# Fitting a Two-Helix Minibinder to a Phenylalanine-Rich Target

The target is the Mpv17-like protein from Fabrea salina, which may be one domain of a longer chain. Its sequence is rich in Phe, Leu, Trp and Tyr, so it offers a binder many greasy and aromatic side chains.

Target: MASAIWKSYCKLLDRRPIFTQVVSGAVLTWFADWVSQTYLEDEAKYDKRRGAVLAAYGGIEVPLEGMFWFPFLEKVVGHSNQLGSVIKKTVLDQFLFTPCEVFVFMKWTNSLESREETFSEKLKRDFSITLMGIYTMWIPLSFATFMLVPLRFRAVFGCFCDLFSDTFMAFAAHNDLQTKLKKYFS

The binder is a 64-residue minibinder made of two helices joined by a short turn near Asn32 and Gly33.

Starting design: PSKGQRLFIRLQEYMYELRQRSADTIRDGIKNGEPLEELQEKYAEAAFETFAEMFEDVLEILAQ

Here is the predicted structure of the unmutated complex.
Amino acid sequence: MASAIWKSYCKLLDRRPIFTQVVSGAVLTWFADWVSQTYLEDEAKYDKRRGAVLAAYGGIEVPLEGMFWFPFLEKVVGHSNQLGSVIKKTVLDQFLFTPCEVFVFMKWTNSLESREETFSEKLKRDFSITLMGIYTMWIPLSFATFMLVPLRFRAVFGCFCDLFSDTFMAFAAHNDLQTKLKKYFS
Amino acid sequence: PSKGQRLFIRLQEYMYELRQRSADTIRDGIKNGEPLEELQEKYAEAAFETFAEMFEDVLEILAQ
Repeated sequence: MASAIWKSYCKLLDRRPIFTQVVSGAVLTWFADWVSQTYLEDEAKYDKRRGAVLAAYGGIEVPLEGMFWFPFLEKVVGHSNQLGSVIKKTVLDQFLFTPCEVFVFMKWTNSLESREETFSEKLKRDFSITLMGIYTMWIPLSFATFMLVPLRFRAVFGCFCDLFSDTFMAFAAHNDLQTKLKKYFS
Repeated sequence: PSKGQRLFIRLQEYMYELRQRSADTIRDGIKNGEPLEELQEKYAEAAFETFAEMFEDVLEILAQ
């Protein structure tokens, strides 16, 4: 069953790459936020605006990676799966693109959700810990992406792997991360 | 544990399982001398199976 569903998904991705990436990114990012709001946070009311903001982010970010960032890396570094090329792509992805992505994500959510705290306050409090959390999850997976995943699937592979990190990001964007994580791990 | 804690733990386990499958695929590919294309196809299917198992577990947790 999983193999047949995977083959159907691959056919859709090959036929309609932008559509598949937009839908996958929007749906999975929305789901991650819904899990965060409903089960990880002490919210009395589900915030529909927040869900839409994150779905829009996912629907833009995933095809941005798949149609522009990953092809750019292949063009600049090369198509080789030699270890040196894979390490170069991983370093660029994790130490150039990822910090920019976290910065943009924090700006996106802060600007579109009418939060009381300023972007500067959020950035100072949470940028480094959020980025370090992503690195513990993603550096090995970014290496696997460039070693093991064909270019056309890299963005959607990331999208599927991201369910936990998107849940973490949604939680981090909308909470005092240190206080709330302490509650769940103490 | 709460549903939130169970979901968080299951999603973290998924990330760990993918890292393990990635390492296993690289090691087996080197050991057996597999062509890169076969290795990539094997990995893509295994990675999706890992996702599907996680998603089923998430749905079961949510249903309770």

The model doesn't settle on one way for this design to sit on the target, so its contacts can't be listed residue by residue. Nothing here has been tested at the bench: the structures and the effects on binding are all computed. Each mutant is compared with the parent sequence, meaning the best design so far.

## The middle of the two helices

The first mutant carries p.Leu11Ala in helix 1 and p.Leu39His in helix 2. One trims a greasy side chain, and the other swaps one for a polar ring. What the two leucines touch is unsettled in the parent sequence. Together, the substitutions are predicted to leave the complex about as stable as before, and the parent sequence stays. The new residues have no settled contacts either, so the structure doesn't explain the result.

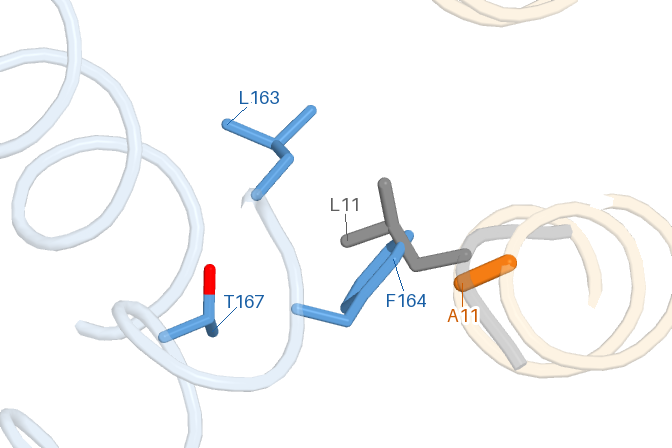
Close-up of p.Leu11Ala, with the old side chain in gray, the new one in orange and the target's Leu163, Phe164 and Thr167 in blue. The close-ups each come from a single predicted structure, whose polar contacts are dashed; the text follows the consensus of the predictions, so the two can differ.

The next mutant pairs p.Tyr14Lys in helix 1 with p.Tyr43Leu in helix 2. Both tyrosines lack a settled partner on the target. The pair is predicted to destabilize the complex, and neither substitution is kept. No clear contacts form at Lys14 or Leu43. Both changes remove an aromatic ring, but this mutant can't say which loss matters.

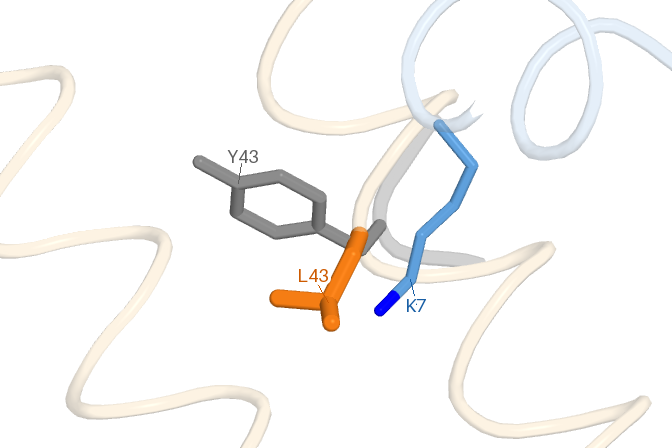
Close-up of p.Tyr43Leu, with the old binder laid onto the new pose and the target's Lys7 drawn.

Here p.Tyr43Val stands alone, replacing the same helix 2 tyrosine, whose contacts are still undefined, with a small branched side chain. The mutant is predicted to destabilize the complex, so Tyr43 remains. Val43 finds no settled place. A likely reason is that valine has neither the size nor the aromatic ring of tyrosine.

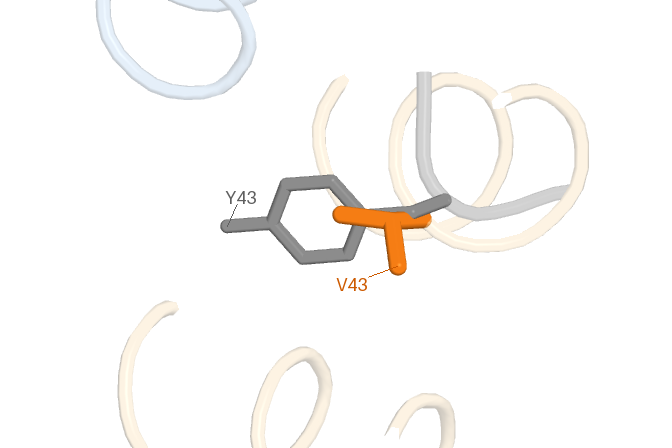
Close-up of p.Tyr43Val, with the old binder laid onto the new pose and no target residue close enough to be drawn.

One position along, p.Ala44Phe puts a large ring where there was only a methyl group. Ala44 has no defined contact to lose. Predicted stability hardly moves, and the parent sequence is unchanged. Phe44 gains no dependable contact, so added bulk seems to bring no benefit here.

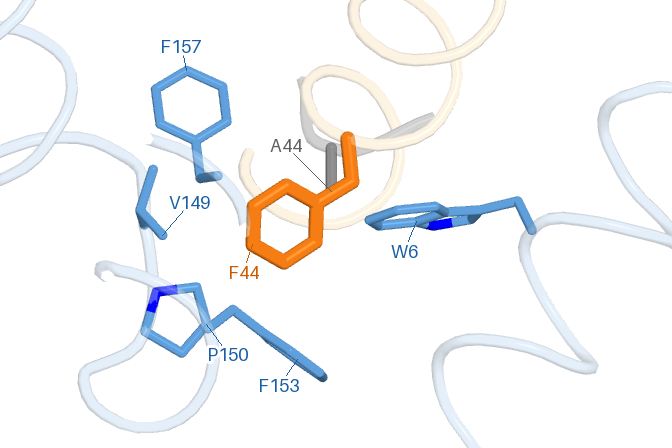
Close-up of p.Ala44Phe, with the target's Trp6, Val149, Pro150, Phe153 and Phe157 drawn.

## Along helix 2, from the turn to the far end

Near the start of helix 2, p.Leu36Glu adds a negative charge and p.Leu39Ile reshapes a greasy side chain. Neither leucine has settled contacts beforehand. The double mutant is predicted to be about as stable as the parent sequence, which stays in place. Glu36 now hydrogen-bonds to the target's Asn81 and rests against it, while Ile39 makes only slight contact with the target's Leu148. The polar contact suits Asn81, yet it brings no predicted gain.

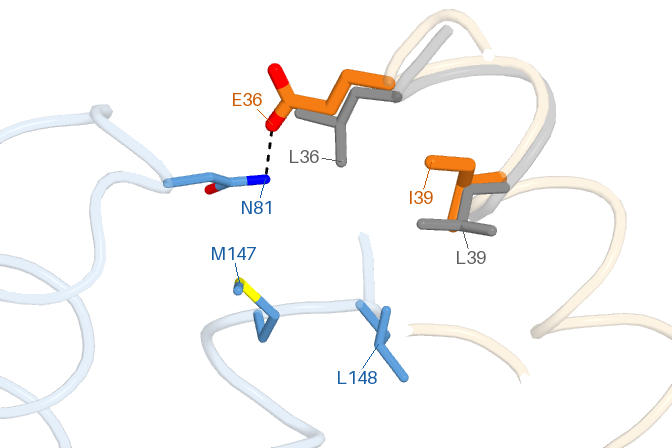
Close-up of p.Leu36Glu and p.Leu39Ile, with the target's Asn81, Met147 and Leu148 drawn.

Another mutant joins p.Leu7Val, near the start of helix 1, to p.Phe48Arg, midway along helix 2. The contacts of Leu7 and Phe48 are not yet defined. This combination is predicted to destabilize the complex and is dropped. Val7 and Arg48 have no settled contacts. Trading an aromatic ring for a positive charge may suit a greasy surface poorly, but the smaller side chain at position 7 could also contribute.

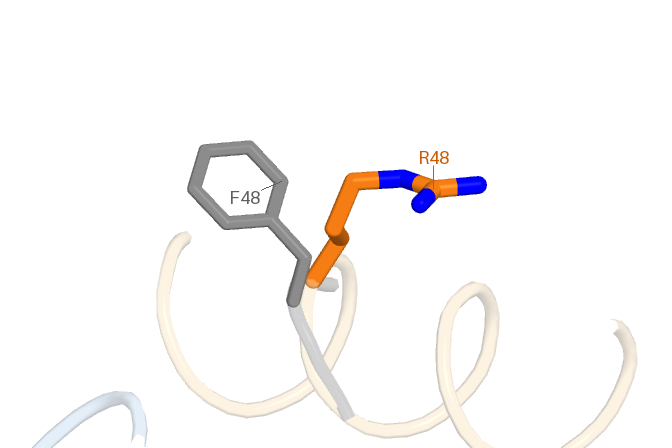
Close-up of p.Phe48Arg, with the old binder laid onto the new pose and no target residue close enough to be drawn.

Toward the end of helix 2, p.Met54Phe exchanges a flexible side chain for a rigid ring, and p.Leu62Met does roughly the reverse in shape, giving a longer, more flexible chain. Neither original residue has a clear partner. The pair is predicted to destabilize the complex, so Met54 and Leu62 both stay. All four side chains are greasy, and the contacts don't show why the mutant fares worse.

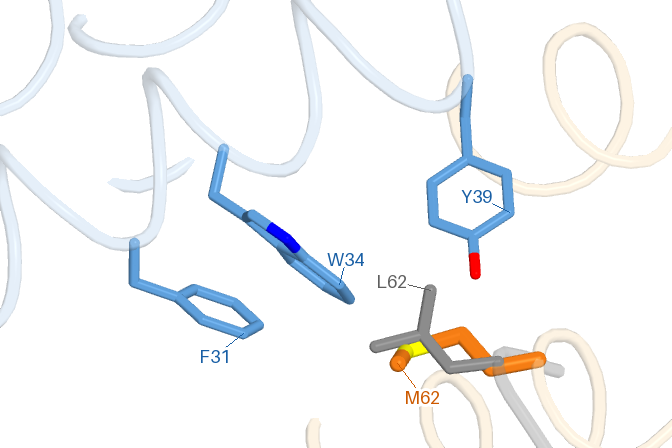
Close-up of p.Leu62Met, with the target's Phe31, Trp34 and Tyr39 drawn.

## Helix 1 against the target's Pro140 and Phe164

Two helix 1 positions change next: p.Tyr14Lys and p.Arg19Asn. The parent sequence still gives no settled contacts for Tyr14 or Arg19. The double mutant is predicted to stabilize the complex, and both substitutions are carried forward. Lys14 lies against the target's Phe164, while Asn19 sits against Pro140 and Leu141. Asparagine is smaller than arginine and uncharged, which may suit this spot better, though the pair doesn't separate the two effects.

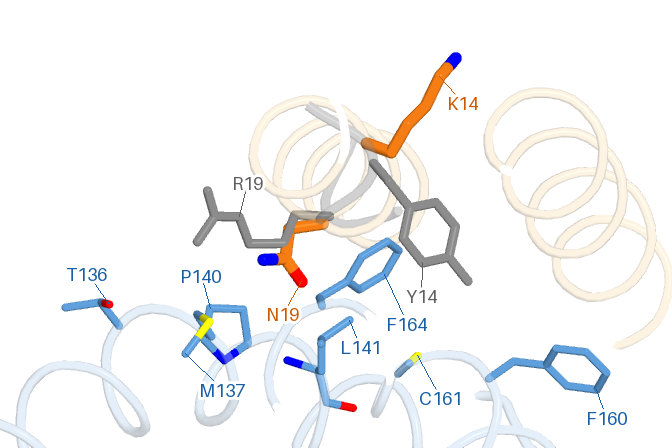
Close-up of p.Arg19Asn and p.Tyr14Lys, with the target's Thr136, Met137, Pro140, Leu141, Phe160, Cys161 and Phe164 drawn.

With p.Tyr16Ile in helix 1 and p.Leu62Ile in helix 2, the next mutant alters one residue without a lasting target contact, Tyr16, and one that packs against the target's Trp34 and Tyr39, Leu62. It is predicted to stabilize the complex, and both isoleucines join the parent sequence. Ile16 still lacks a steady contact, and Ile62 keeps both of Leu62's partners. Elsewhere, the binder's Val58 now meets the target's Phe31. That extra greasy contact may help, but neither substitution can be credited alone.

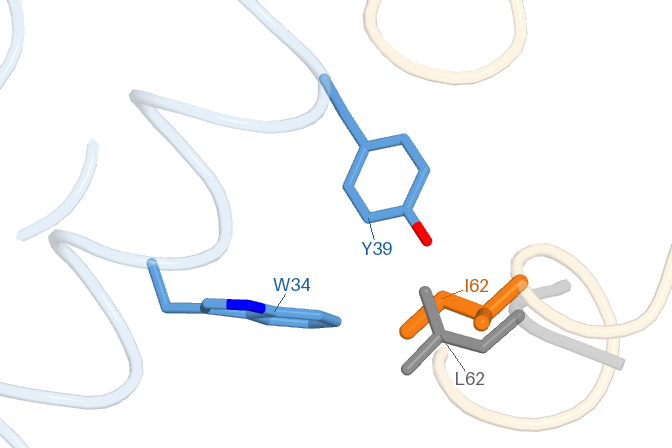
Close-up of p.Leu62Ile, with the target's Trp34 and Tyr39 drawn.

## The greasy core and its edges

Acids enter at two positions in p.Leu7Glu and p.Phe51Asp. In the parent sequence, Leu7 packs against the target's Tyr39, and Phe51 nestles among Phe157, Phe160, Cys161 and Phe164. The mutant is predicted to destabilize the complex strongly, and both original residues stay. Neither acid keeps a settled contact. Negative charge is probably a poor match for these greasy and aromatic neighbors, although the shares of the two changes remain unknown.

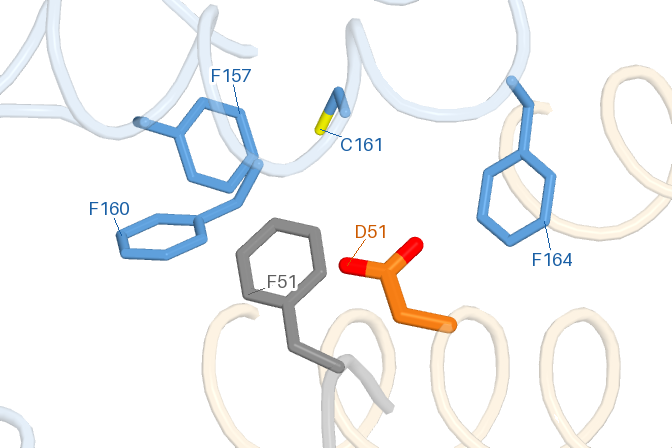
Close-up of p.Phe51Asp, with the target's Phe157, Phe160, Cys161 and Phe164 drawn.

Methionine replaces two greasy residues of helix 2 in p.Leu39Met and p.Val58Met. Leu39 rests on the target's Leu148, and Val58 on its Phe31. The pair is predicted to stabilize the complex, and both methionines are kept. Each holds its predecessor's contact, and the binder's Phe55 also reaches Phe31. Methionine's longer, flexible side chain may fill these greasy spots more fully.

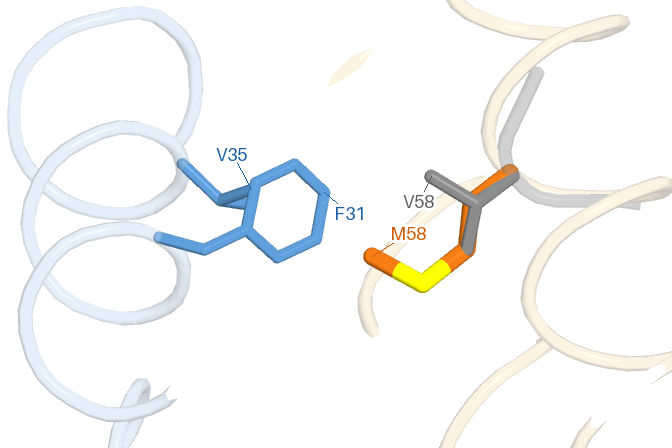
Close-up of p.Val58Met, with the target's Phe31 and Val35 drawn.

The following mutant combines p.Leu7Asn with p.Leu36Ile. Leu7 packs against the target's Tyr39, and Leu36 against its Asn81. Together the substitutions are predicted to destabilize the complex strongly, so both leucines remain. Asn7 hydrogen-bonds to the backbone of Tyr39, and Ile36 still touches Asn81. The binder's Ser2 and the backbone of its Gly4 also hydrogen-bond to the target's Asp42, and Ile9 reaches Tyr184. In exchange, Lys3 loses Tyr39, Leu18 loses Phe157 and Phe48 loses Trp6. New polar contacts apparently don't make up for the lost packing.

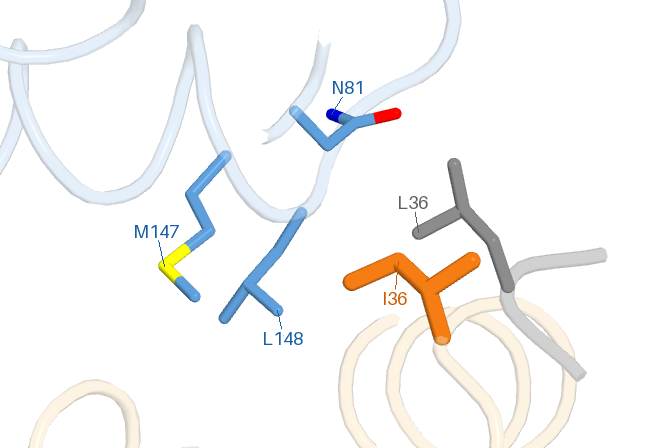
Close-up of p.Leu36Ile, with the target's Asn81, Met147 and Leu148 drawn.

## Trp6, Phe31 and the upper face of helix 1

A single small change in helix 2, p.Ala52Ser, adds a hydroxyl group at a residue with no steady target contact. The mutant is predicted to stabilize the complex, and Ser52 is carried forward. It hydrogen-bonds to the target's Trp6, a partner alanine's side chain can't bond to in this way. Around it, the backbone of the binder's Phe48 also hydrogen-bonds to Trp6, its ring packs against Cys10, and Gln12 hydrogen-bonds to the backbone of Phe164. Phe55 loses Phe31.

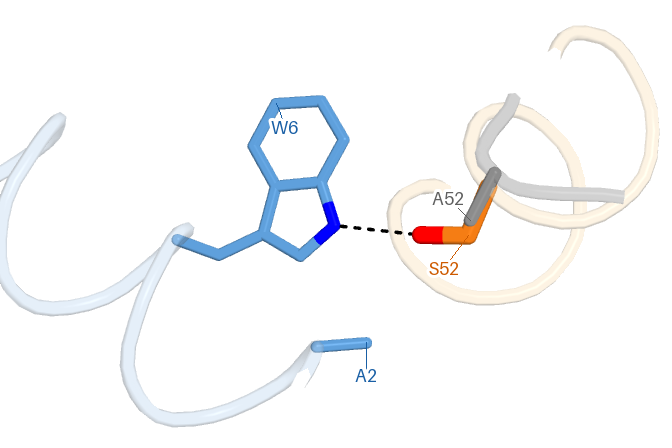
Close-up of p.Ala52Ser, with the target's Ala2 and Trp6 drawn.

Position 14 changes again in p.Lys14Met, alongside p.Leu59Phe near the end of helix 2. Lys14 lies against the target's Phe164, while Leu59 has no steady contact. The pair is predicted to stabilize the complex, and both substitutions are adopted. Met14 packs against Cys161, and Phe59 against Phe31. The binder's Leu7 gains Val35, and its Phe8 gains Leu40 and Phe164. Gln12 gives up its hydrogen bond, and Leu18 leaves Phe157 and Phe164. Greasier side chains plausibly suit both places, but their effects aren't separated.

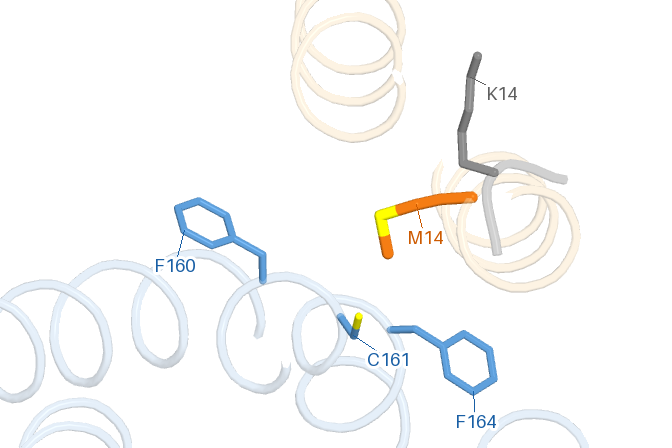
Close-up of p.Lys14Met, with the target's Phe160, Cys161 and Phe164 drawn.

In p.Gln12Ala and p.Ala47Ser, one side chain shrinks and another gains a hydroxyl. Gln12 packs against the target's Met137 and Phe164, and Ala47 against Phe157. Predicted stability stays about level, and the parent sequence is retained. Ala12 keeps Phe164 but loses Met137, while Ser47 still meets Phe157. The main contacts largely survive, which fits the small effect.

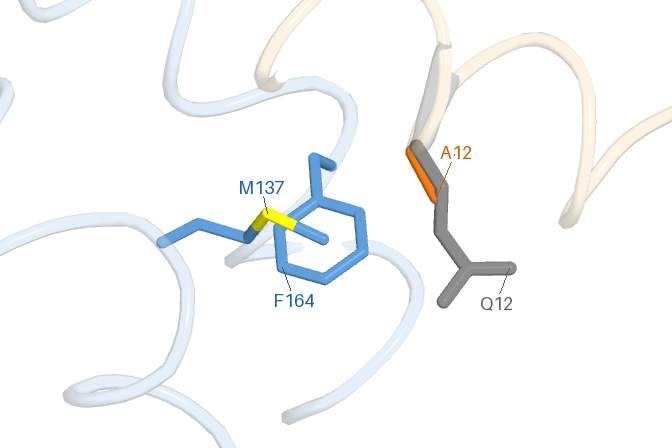
Close-up of p.Gln12Ala, with the target's Met137 and Phe164 drawn.

## The whole interface

The best design is therefore the parent sequence that carries Met14, Ile16, Asn19, Met39, Ser52, Met58, Phe59 and Ile62. It is predicted to be far more stable in complex than the starting design, and its pose is now confidently modelled.

Final design: PSKGQRLFIRLQEMMIELNQRSADTIRDGIKNGEPLEEMQEKYAEAAFETFSEMFEDMFEIIAQ

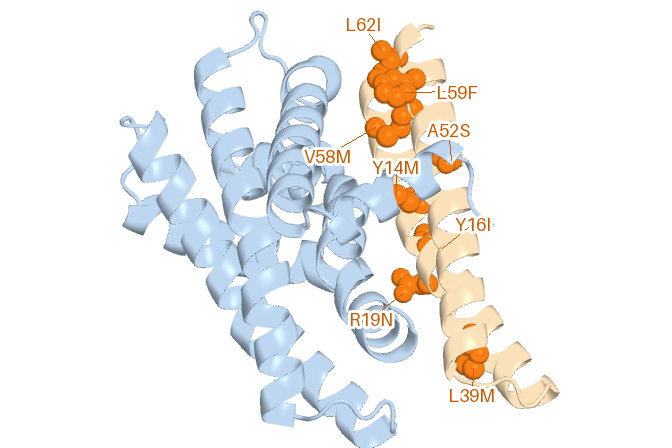
The whole final complex, with the target in pale blue, the binder in pale orange and the side chains that differ from the start as orange spheres.

## What this target wants from a binder

The predictions favor a greasy, partly aromatic face shared by both helices. On helix 1, Leu7 meets the target's Val35 and Tyr39, and every mutant that replaces it fares worse, though always alongside a second change. Phe8, Leu11 and Met15 add packing around Phe164. On helix 2, Phe51 fills the pocket around Trp6, Phe157, Phe160 and Cys161, while Phe55, Met58 and Phe59 cover the region around Phe31 and Leu163.

Position 43 gives one of the clearer lessons: keep the tyrosine, which packs against Leu148, Val149 and Phe157. Valine alone is predicted to weaken binding, and leucine does no better in a pair.

Polar groups are favored where they have a definite partner. Ser52, tested alone, pairs with Trp6. Asn19 hydrogen-bonds to the backbone of Met137 and Leu141, though it arrived with another change. Position 14 accepts lysine in one helpful pair, then methionine in another.

What to avoid is charge or polarity in the greasy core: acids at 7 and 51, asparagine at 7 and arginine at 48 all appear in weakened mutants, although each came with a partner. Some edges look more tolerant, since changes at 12, 44 and 47 leave the prediction about level.